A lone tryptophan sits on a strand of the target, a putative pre-16S rRNA nuclease from unclassified Candidatus Omnitrophota. That strand, with neighbouring helices and loops, forms the site for a 113-residue nanobody. Nobody has measured binding here: every structure and outcome is a computed prediction.

The target sequence: MRRLGLDIGKVRIGVSISDEEGIIAFPLETLKHVSKDKDISAIRKIVEDRNVGEVIIGLPLDMKGTPGVEARHILDFTEELKKNISQDVKVWDERLSTLQIERDLINHDISRSNRRKNIDKLAAQLILQSYLDSVGRTSDDI

The starting nanobody: DVQLVESGGGLVQPGGSLRLSCAASESQFSLYVWAWYRQGPGEQRELVAVITNLGSILYADSVKGRFTISRDNAKNMVYLLMSNLRPEDTAVYYCNRVGNKPWGQGTQVTVSS

The two are predicted to dock like this:
């Protein structure tokens, strides 16, 4: 099934999408945060327009797994989103994905402003890809 | 699909302890983030504790230092050890996979004062 990945930030939401078979993640877009209701409506439209079967939300924790203020906000958002779409919603621990993106952007000498825009899309892609790889490993080809 | 059976609730005095259990019918239990929620009389359901697939834990401020969440991936179980219980902890307690829409029946915890 096709899956949607979300990196929910304070200012922007990074969006990624898989192929129809749910194997490879691609960056899709960055949504500007407006309000909870409008953000959820925008996500629902993408889910419906792209025939998405499942939504994956990144949960940002530090490298030792200590939750930040953002983690509580994202968990609250998850509870509201699941009430507003028919598709299943899952949360995914993103500890290593964000660090890898920042390393890659710094190594390519990208400006701080451009890093923020690219981080949203790339984080959403890596969150989704990490999930897809994990689910694929638990499926046996016999 | 996912069946959730909460147990271990009861009537306790203030300062008492209880251990809640959650049996989940989920084939990929170990991959997911699990949580306990509660709903007090006339209140909305609120998050109490979260345990991630990588073992990270978050508590609501009101229970931090008194409650301990844990999981057993081999048994598909989530636990909530509640210590130093207060009357305001009185609620129906629910477990769930974070993002899952259906709820179990929950287990009642009553702390008499």
């Amino acid at each position: 099934m096709r899956r949607l990945g979300l990196d929910i930030g304070k200012v922007r939401i990074g969006v990624s999408i898989s192929d129809e078979e749910g194997i490879i993640a691609f960056p899709l877009e960055t949504l500007k945060h407006v309000s909870k209701d409008k953000d959820i409506s925008a996500i629902r439209k993408i889910v419906e327009d792209r025939n998405v079967g499942e939504v994956i939300i990144g949960l940002p924790l530090d490298m030792k797994g200590t939750p930040g203020v953002e983690a509580r906000h994202i968990l609250d958002f998850t509870e509201e989103l699941k009430k507003n779409i028919s598709q299943d919603v899952k949360v995914w621990d993103e500890r290593l994905s964000t660090l890898q993106i920042e390393r890659d952007l710094i190594n390519h000498d990208i400006s701080r402003s451009n890093r923020r825009k690219n981080i949203d899309k790339l984080a959403a892609q890596l969150i989704l890809q990490s999930y897809l790889d994990s689910v694929g490993r638990t499926s046996d080809d016999i | 699909d996912v069946q959730l059976v909460e147990s271990g609730g009861g009537l306790v005095q203030p300062g008492g302890s209880l251990r809640l259990s959650c049996a989940a019918s989920e084939s990929q239990f170990s991959l997911y983030v699990w949580a306990w929620y509660r709903q007090g009389p006339g209140e909305q359901r609120e998050l109490v504790a979260v345990i991630t697939n990588l073992g990270s834990i978050l508590y609501a401020d009101s229970v931090k230092g008194r409650f301990t969440i844990s999981r057993d991936n081999a048994k598909n179980m989530v636990y909530l050890l509640m210590s130093n219980l207060r009357p305001e902890d009185t609620a129906v307690y629910y477990c769930n996979r974070v993002g899952n829409k259906p709820w179990g029946q929950g287990t009642q915890v009553t702390v008499s004062s």

Numbering runs sequentially along each chain, with no antibody scheme. All substitutions are in the nanobody, and target residues are identified as such. Each mutant is built on and compared with the baseline, the best design so far.

## Mutant 1: position 58

Leu58 in CDR2 rests against target Pro67 and Arg72. Is p.Leu58Ile likely to harm binding? No, it is predicted to help, and it joins the baseline.

Ile58 keeps target Pro67 and trades Arg72 for Leu75. Branching nearer the backbone probably suits this hydrophobic patch.

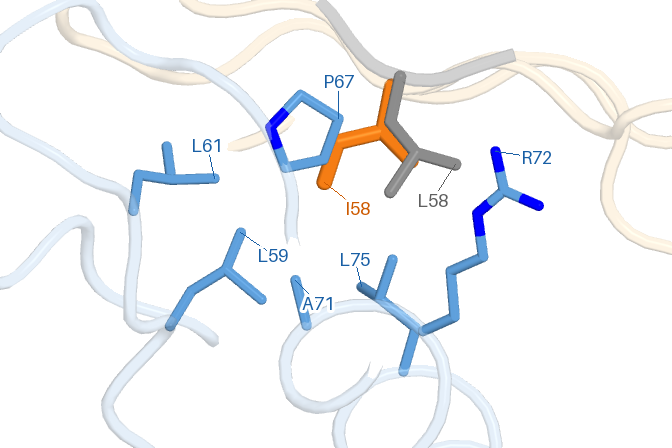
p.Leu58Ile, with the old side chain gray, the new one orange, and target residues including Pro67, Arg72 and Leu75 blue. Only one of the repeated predictions is pictured each time, with dashes for its possible hydrogen bonds; a bond that most other predictions lack is treated as absent in the text.

## Mutant 2: positions 99 and 100

In CDR3, Gly99 grazes target Thr78, Lys82, Asp88 and Val89, while the Asn100 backbone hydrogen-bonds to that lysine. Is p.Gly99Glu with p.Asn100Lys affinity-enhancing, affinity-reducing or neutral? Strongly affinity-reducing, by prediction, so the baseline stays.

The nanobody cannot be placed reliably. Glutamate may not fit where glycine does, though either substitution could be responsible.

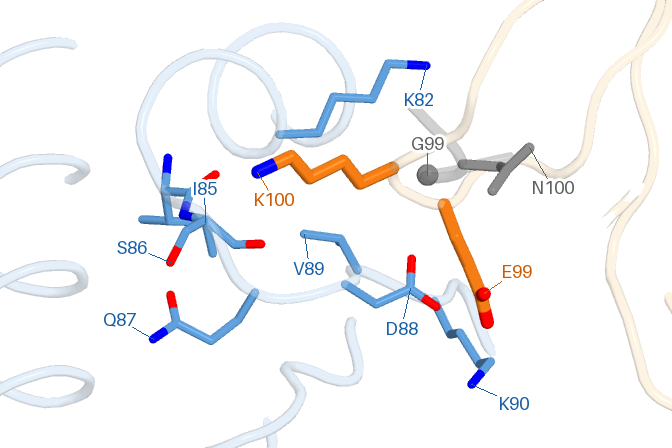
p.Gly99Glu and p.Asn100Lys, overlaid on the baseline pose near target Lys82, Asp88 and Val89.

## Mutant 3: positions 59 and 97

The backbone of CDR2's Tyr59 hydrogen-bonds to target Arg72. Arg97 in CDR3 forms a salt bridge with target Asp88, bonds to the Val89 backbone and lies against Lys90. Would you regret ordering p.Tyr59Glu with p.Arg97Asp? Probably: predicted binding is far worse, and neither is kept.

No dependable complex emerges. One plausible cause is that Asp97 replaces attraction to target Asp88 with repulsion.

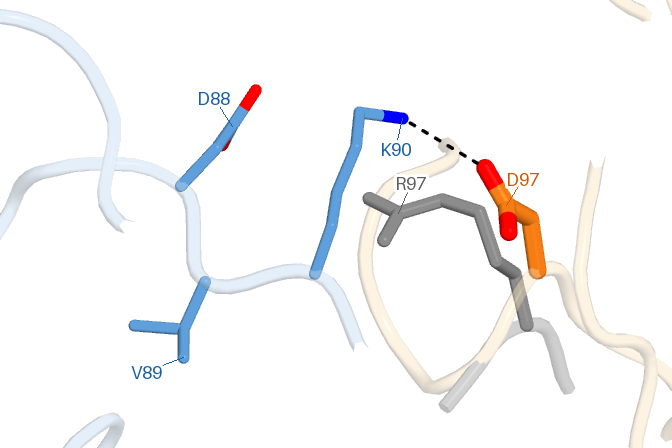
p.Arg97Asp beside target Asp88, Val89 and Lys90.

## Mutant 4: positions 99 and 100

Gly99 still lies between a target helix and strand, and Asn100's backbone holds target Lys82. Does p.Gly99Glu with p.Asn100Met reduce binding? Yes, sharply in the model, and both are dropped.

The pose is again uncertain. Glu99 is common to this mutant and the second, which casts suspicion on it without isolating it.

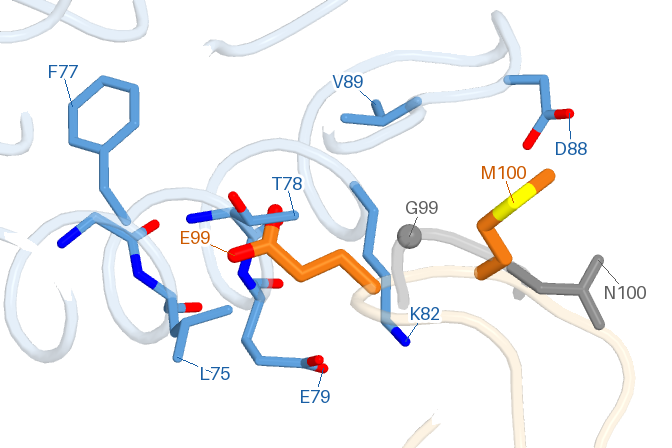
p.Gly99Glu and p.Asn100Met, overlaid on the baseline pose near target Thr78, Glu79 and Lys82.

## Mutant 5: positions 56 and 98

Ser56 in CDR2 touches target Gly65 and hydrogen-bonds to Arg95, while CDR3's Val98 leans on target Val91. What is the expected effect of p.Ser56Gln with p.Val98Ile? They are expected to diminish binding greatly, so the baseline stands.

There is no trustworthy arrangement to inspect. Both side chains grow, so crowding at either position is possible.

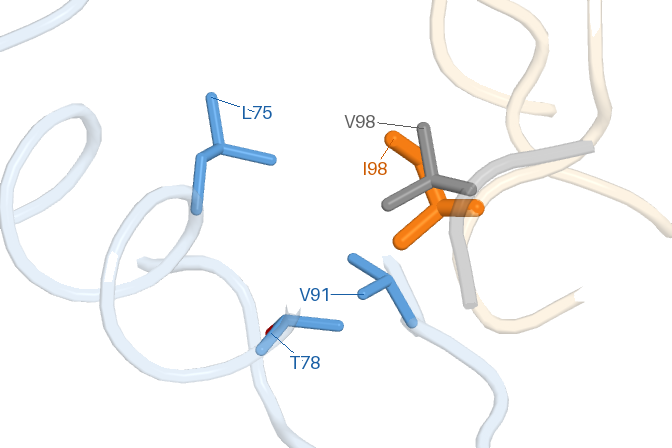
p.Val98Ile, overlaid on the baseline pose near target Leu75, Thr78 and Val91.

## Mutant 6: positions 53 and 54

In CDR2, Asn53 brushes target Trp92 and Asp93. Leu54 lies against target Asp93 and Arg95, its backbone bonding to the latter. Is p.Asn53Asp with p.Leu54Glu likely to be harmful? Yes, the predicted harm is large, and the pair is discarded.

The model settles on no clear pose. Two new carboxylates may be repelled by target Asp93, despite the arginine nearby.

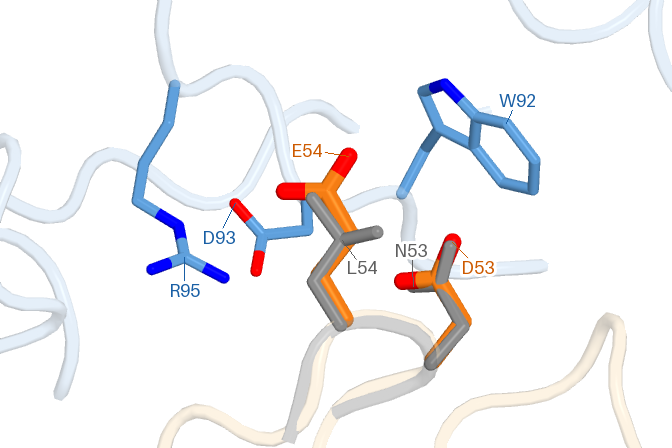
p.Asn53Asp and p.Leu54Glu, overlaid on the baseline pose near target Trp92, Asp93 and Arg95.

## Mutant 7: positions 28 and 32

In CDR1, Gln28 hydrogen-bonds to target Thr138 and Tyr32 rests on target Lys90. How would you categorise p.Gln28Asn with p.Tyr32Asn? The pair is computed to be affinity-enhancing, and both are carried forward.

Each asparagine only skims its partner. Elsewhere, Asn53 gains a hydrogen bond to the backbone of target Asp93, and Lys101 gains packing and a bond to the backbone of target Ser86. Smaller CDR1 side chains may let the other loops settle closer.

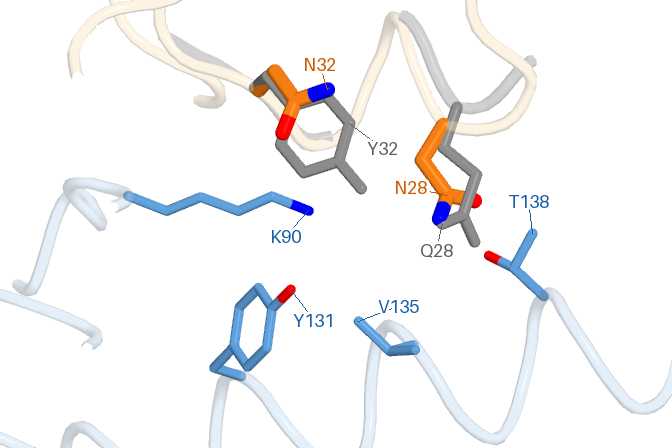
p.Gln28Asn and p.Tyr32Asn with target Lys90, Val135 and Thr138.

## Mutant 8: positions 32 and 54

Asn32 hardly reaches target Lys90, and Leu54 covers target Asp93 and Arg95. Would p.Asn32Tyr with p.Leu54Asn be an order to regret? Probably, since modelled binding gets worse. The baseline is unchanged.

Tyr32 regains its packing on the lysine. Asn54 bonds to the backbone of target Asp93 but loses Arg95. The restored bulk, the lost leucine or both may outweigh the new bond.

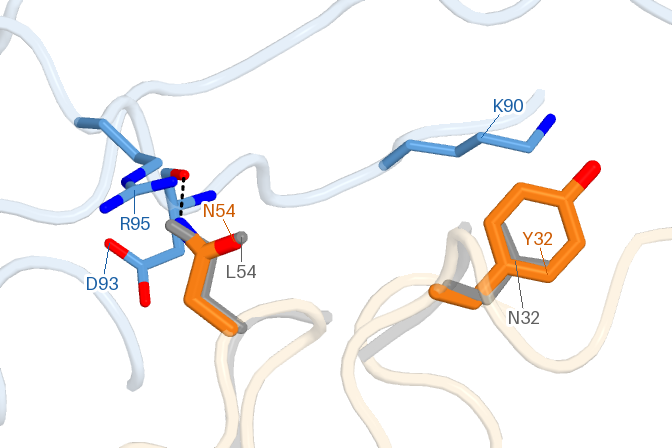
p.Asn32Tyr and p.Leu54Asn with target Lys90, Asp93 and Arg95.

## Mutant 9: positions 53 and 100

Asn53 now contacts target Trp92 and bonds to the Asp93 backbone, while Asn100 holds target Lys82 through its main chain. Does p.Asn53Gln with p.Asn100Tyr reduce binding? No, predicted binding increases, and this mutant becomes the baseline.

Gln53 hydrogen-bonds to the backbones of target Val91 and Asp93 and packs against Trp92 and Leu96. Leu54 also reaches target Leu96, and Tyr100 keeps the main-chain bond, although Tyr59 releases target Arg72 and Lys101 releases target Ser86. Glutamine's extra reach is an appealing explanation, but the tyrosine may contribute too.

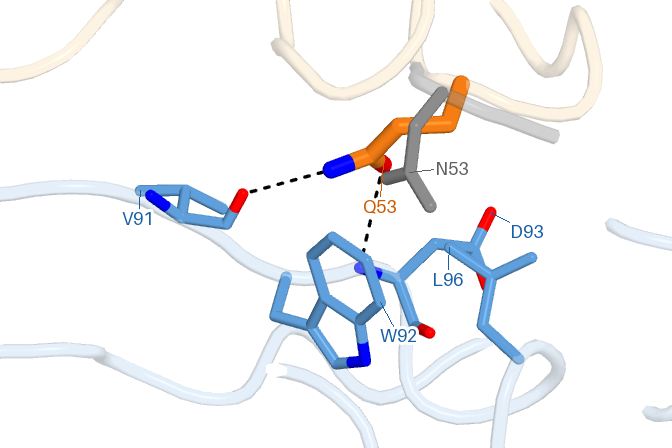
p.Asn53Gln with target Val91, Trp92, Asp93 and Leu96.

## Mutant 10: position 97

Arg97 engages target Asp88, Val89 and Lys90. What should we expect from p.Arg97Leu? Binding is expected to fall steeply, so arginine stays.

No reliable placement is found. Leucine can supply neither the salt bridge nor the side-chain hydrogen bond, which suggests that these polar contacts anchor CDR3.

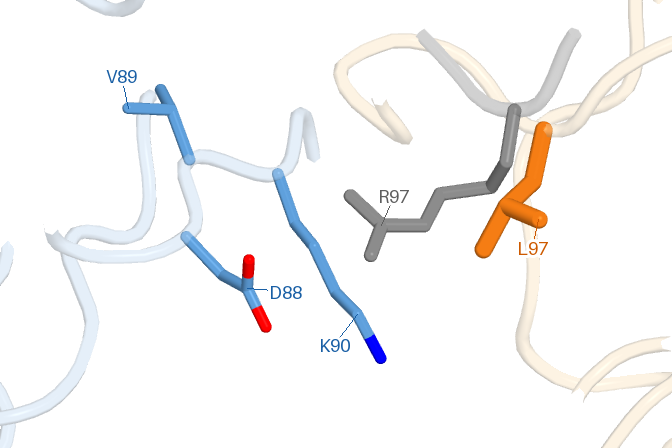
p.Arg97Leu beside target Asp88, Val89 and Lys90.

## Mutant 11: position 32

Asn32 sits just within reach of target Lys90. Is p.Asn32Asp likely to harm binding? Yes, it is predicted to be harmful and is left behind.

Asp32 forms a salt bridge with that lysine, and Tyr59 recovers its bond to target Arg72, so the contacts do not explain the result. Perhaps stripping water from the charges costs more than pairing them returns.

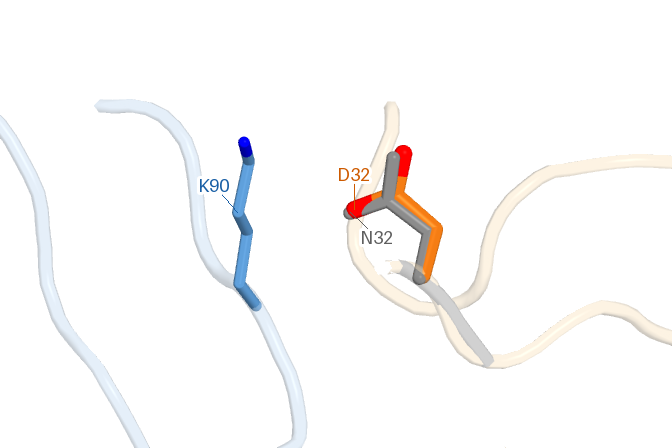
p.Asn32Asp beside target Lys90.

## Mutant 12: positions 56 and 59

Ser56 hydrogen-bonds to target Arg95 and the Gly65 backbone, while Tyr59 only grazes target Arg72. Which category fits p.Ser56Leu with p.Tyr59Phe? Affinity-reducing, according to the model, and neither is retained.

Leu56 meets target Leu61 and Met63 but loses serine's bonds, while Phe59 remains peripheral. The missing serine hydroxyl seems the likelier cause, though this pair cannot establish that.

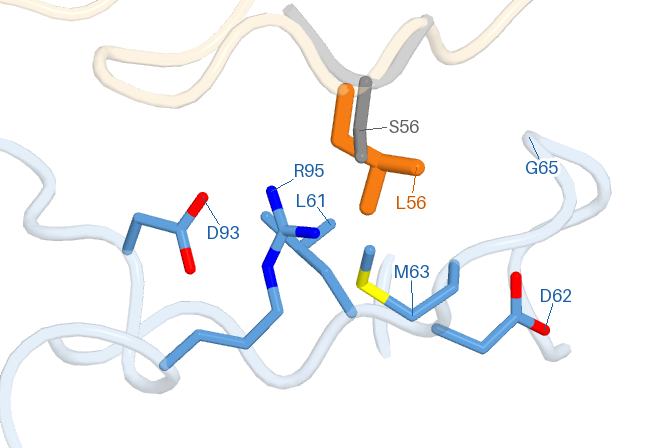
p.Ser56Leu with target Leu61, Met63, Gly65 and Arg95.

## Mutant 13: position 97

Arg97 pairs with target Asp88 but also lies near the like charge of target Lys90. Would you regret ordering p.Arg97Glu? Very probably: computed binding is much worse, and the baseline holds.

The pose becomes doubtful. Together with the aspartate and leucine mutants, this suggests that arginine's bonds matter more than relief from the neighbouring positive charge.

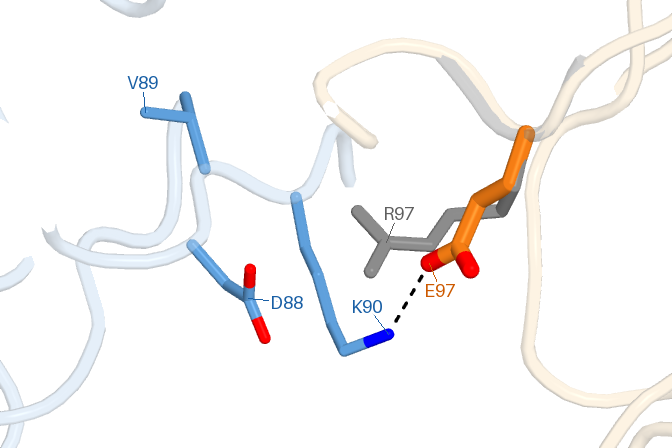
p.Arg97Glu beside target Asp88, Val89 and Lys90.

## Mutant 14: positions 99 and 100

Gly99 skims target Thr78, Lys82, Asp88 and Val89, and Tyr100's backbone bonds to the lysine. Does p.Gly99Leu with p.Tyr100Arg reduce binding? Yes, the predicted loss is large, and both are set aside.

No convincing complex forms. Every mutant replacing Gly99 fares this way, hinting at too little room for a side chain, but each also changes position 100.

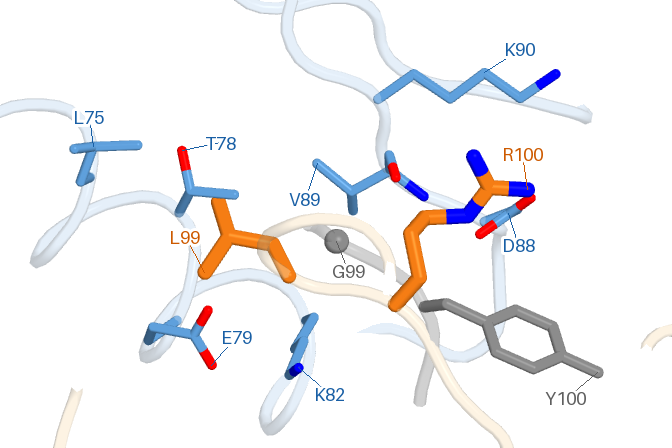
p.Gly99Leu and p.Tyr100Arg, overlaid on the baseline pose near target Thr78, Lys82 and Val89.

## Mutant 15: positions 33 and 54

Val33 in CDR1 touches target Val91, and Leu54 spans target Asp93, Arg95 and Leu96. What effect is expected of p.Val33Ile with p.Leu54Asn? Greatly diminished binding is expected, so neither goes forward.

Ile33 keeps its contact, but Asn54 scarcely meets the target. Gln53 loses its bonds to the target backbone, and Val50 leaves target Leu75. Both mutants containing Asn54 do worse, so leucine may help seat CDR2, although the larger Ile33 could also displace it.

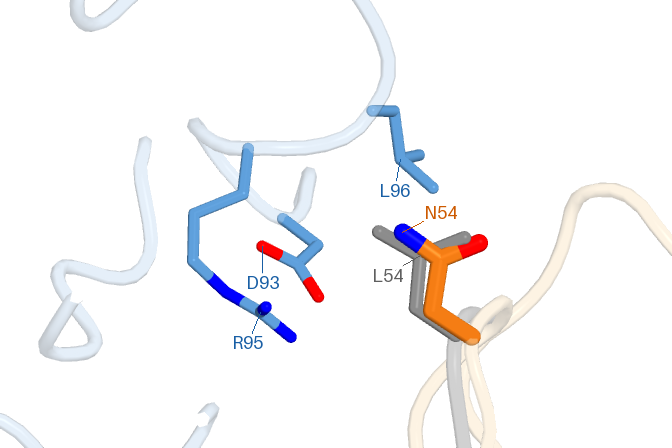
p.Leu54Asn with target Asp93, Arg95 and Leu96.

## Mutant 16: position 56

Ser56 links target Gly65 and Arg95 through hydrogen bonds. Is p.Ser56Leu alone likely to be harmful? Yes, predicted binding weakens, and serine remains.

Leu56 touches target Leu61 instead. The nanobody's Asp61 gains a salt bridge with target Arg72, while Gln53 slips off target Trp92. Leucine is thus unfavourable even without p.Tyr59Phe, probably because this spot suits a small hydrogen-bonding group.

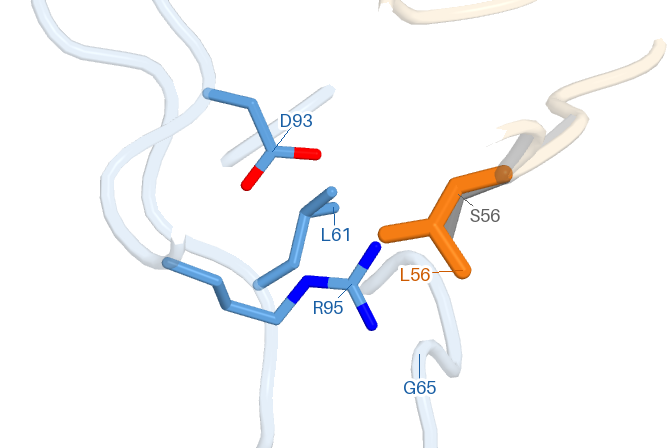
p.Ser56Leu with target Leu61, Gly65, Asp93 and Arg95.

## Mutant 17: positions 52 and 53

Thr52 in CDR2 hydrogen-bonds to target Asp93, and Gln53 grips the backbone of the same strand. Is p.Thr52Arg with p.Gln53Lys enhancing, reducing or neutral for affinity? Strongly reducing, as modelled, so the baseline is retained.

The placement is too uncertain to read. Positive charges might seem to complement the aspartate, but these long side chains probably disrupt closely fitted hydrogen bonds.

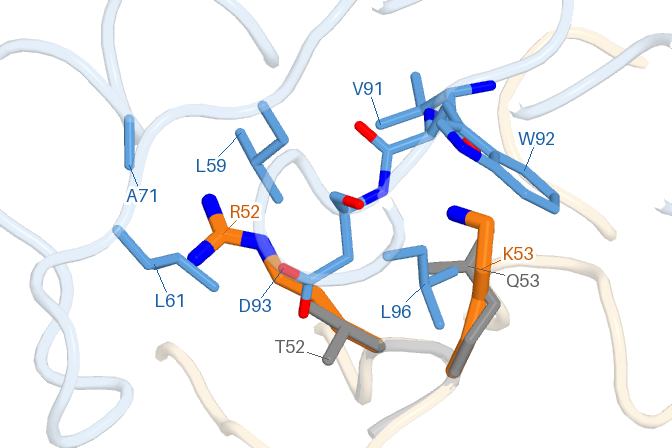
p.Thr52Arg and p.Gln53Lys, overlaid on the baseline pose near target Val91, Trp92, Asp93 and Leu96.

## Mutant 18: position 101

Lys101 in CDR3 lies along target Lys82 and bonds to the Ile85 backbone. Is p.Lys101His something you would regret ordering? Probably: predicted binding is far worse, and lysine is kept.

His101 preserves those contacts and adds bonds to the backbones of target Ser86 and Gln87, while Gly99 gains a main-chain bond to target Val89. These contacts leave the loss unexplained, a reminder that more bonds need not mean a better design.

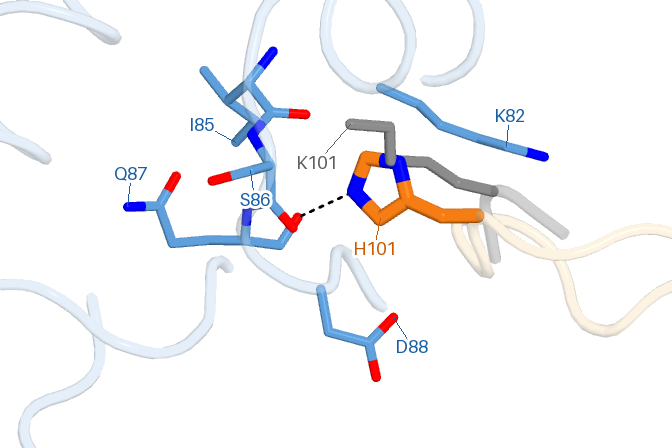
p.Lys101His with target Lys82, Ile85, Ser86 and Gln87.

## What the target wants

The best design overall is mutant 9, which carries p.Gln28Asn, p.Tyr32Asn, p.Asn53Gln, p.Leu58Ile and p.Asn100Tyr. It is predicted to be far better than the starting nanobody, with a confidently modelled interface.

Its sequence: DVQLVESGGGLVQPGGSLRLSCAASESNFSLNVWAWYRQGPGEQRELVAVITQLGSIIYADSVKGRFTISRDNAKNMVYLLMSNLRPEDTAVYYCNRVGYKPWGQGTQVTVSS

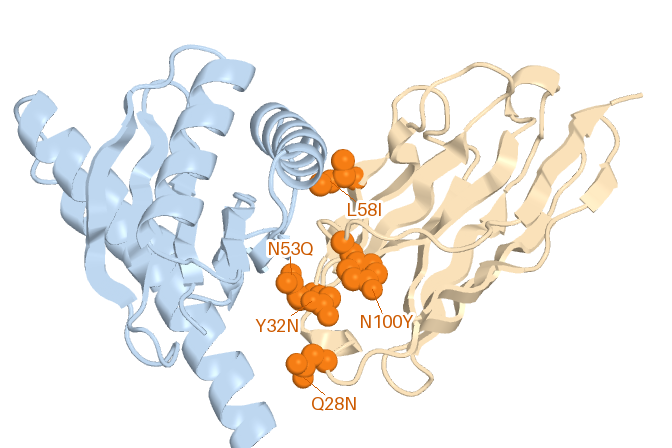
The whole final complex, with the target pale blue, the nanobody pale orange and the side chains that differ from the start as orange spheres.

The predictions favor a binder that grips the target strand from Asp88 to Asp93 with well-placed polar groups. Arg97 has the clearest support and holds one end, while Thr52 and Gln53 hold the other. Beside them, a small hydroxyl side chain at position 56 links target Gly65 and Arg95.

They also favor moderately sized hydrophobic residues around that grip: Val33 and Val98 on target Val91, Leu54 across target Arg95 and Leu96, and Ile58 between target Pro67 and Leu75. Asparagines at 28 and 32 are preferred as a pair, and Gly99, Tyr100 and Lys101 suit the region around target Lys82. The nanobody's Leu31, Tyr37, Leu47 and Val50 also make contact but remain untested.

The predictions argue against replacing Arg97, and against leucine at 56, aspartate at 32 or histidine at 101. With less certainty, because the substitutions come in pairs, they also disfavor charges at 52 to 54, asparagine at 54, larger residues at 33 or 98, and a bulky side chain in place of Gly99.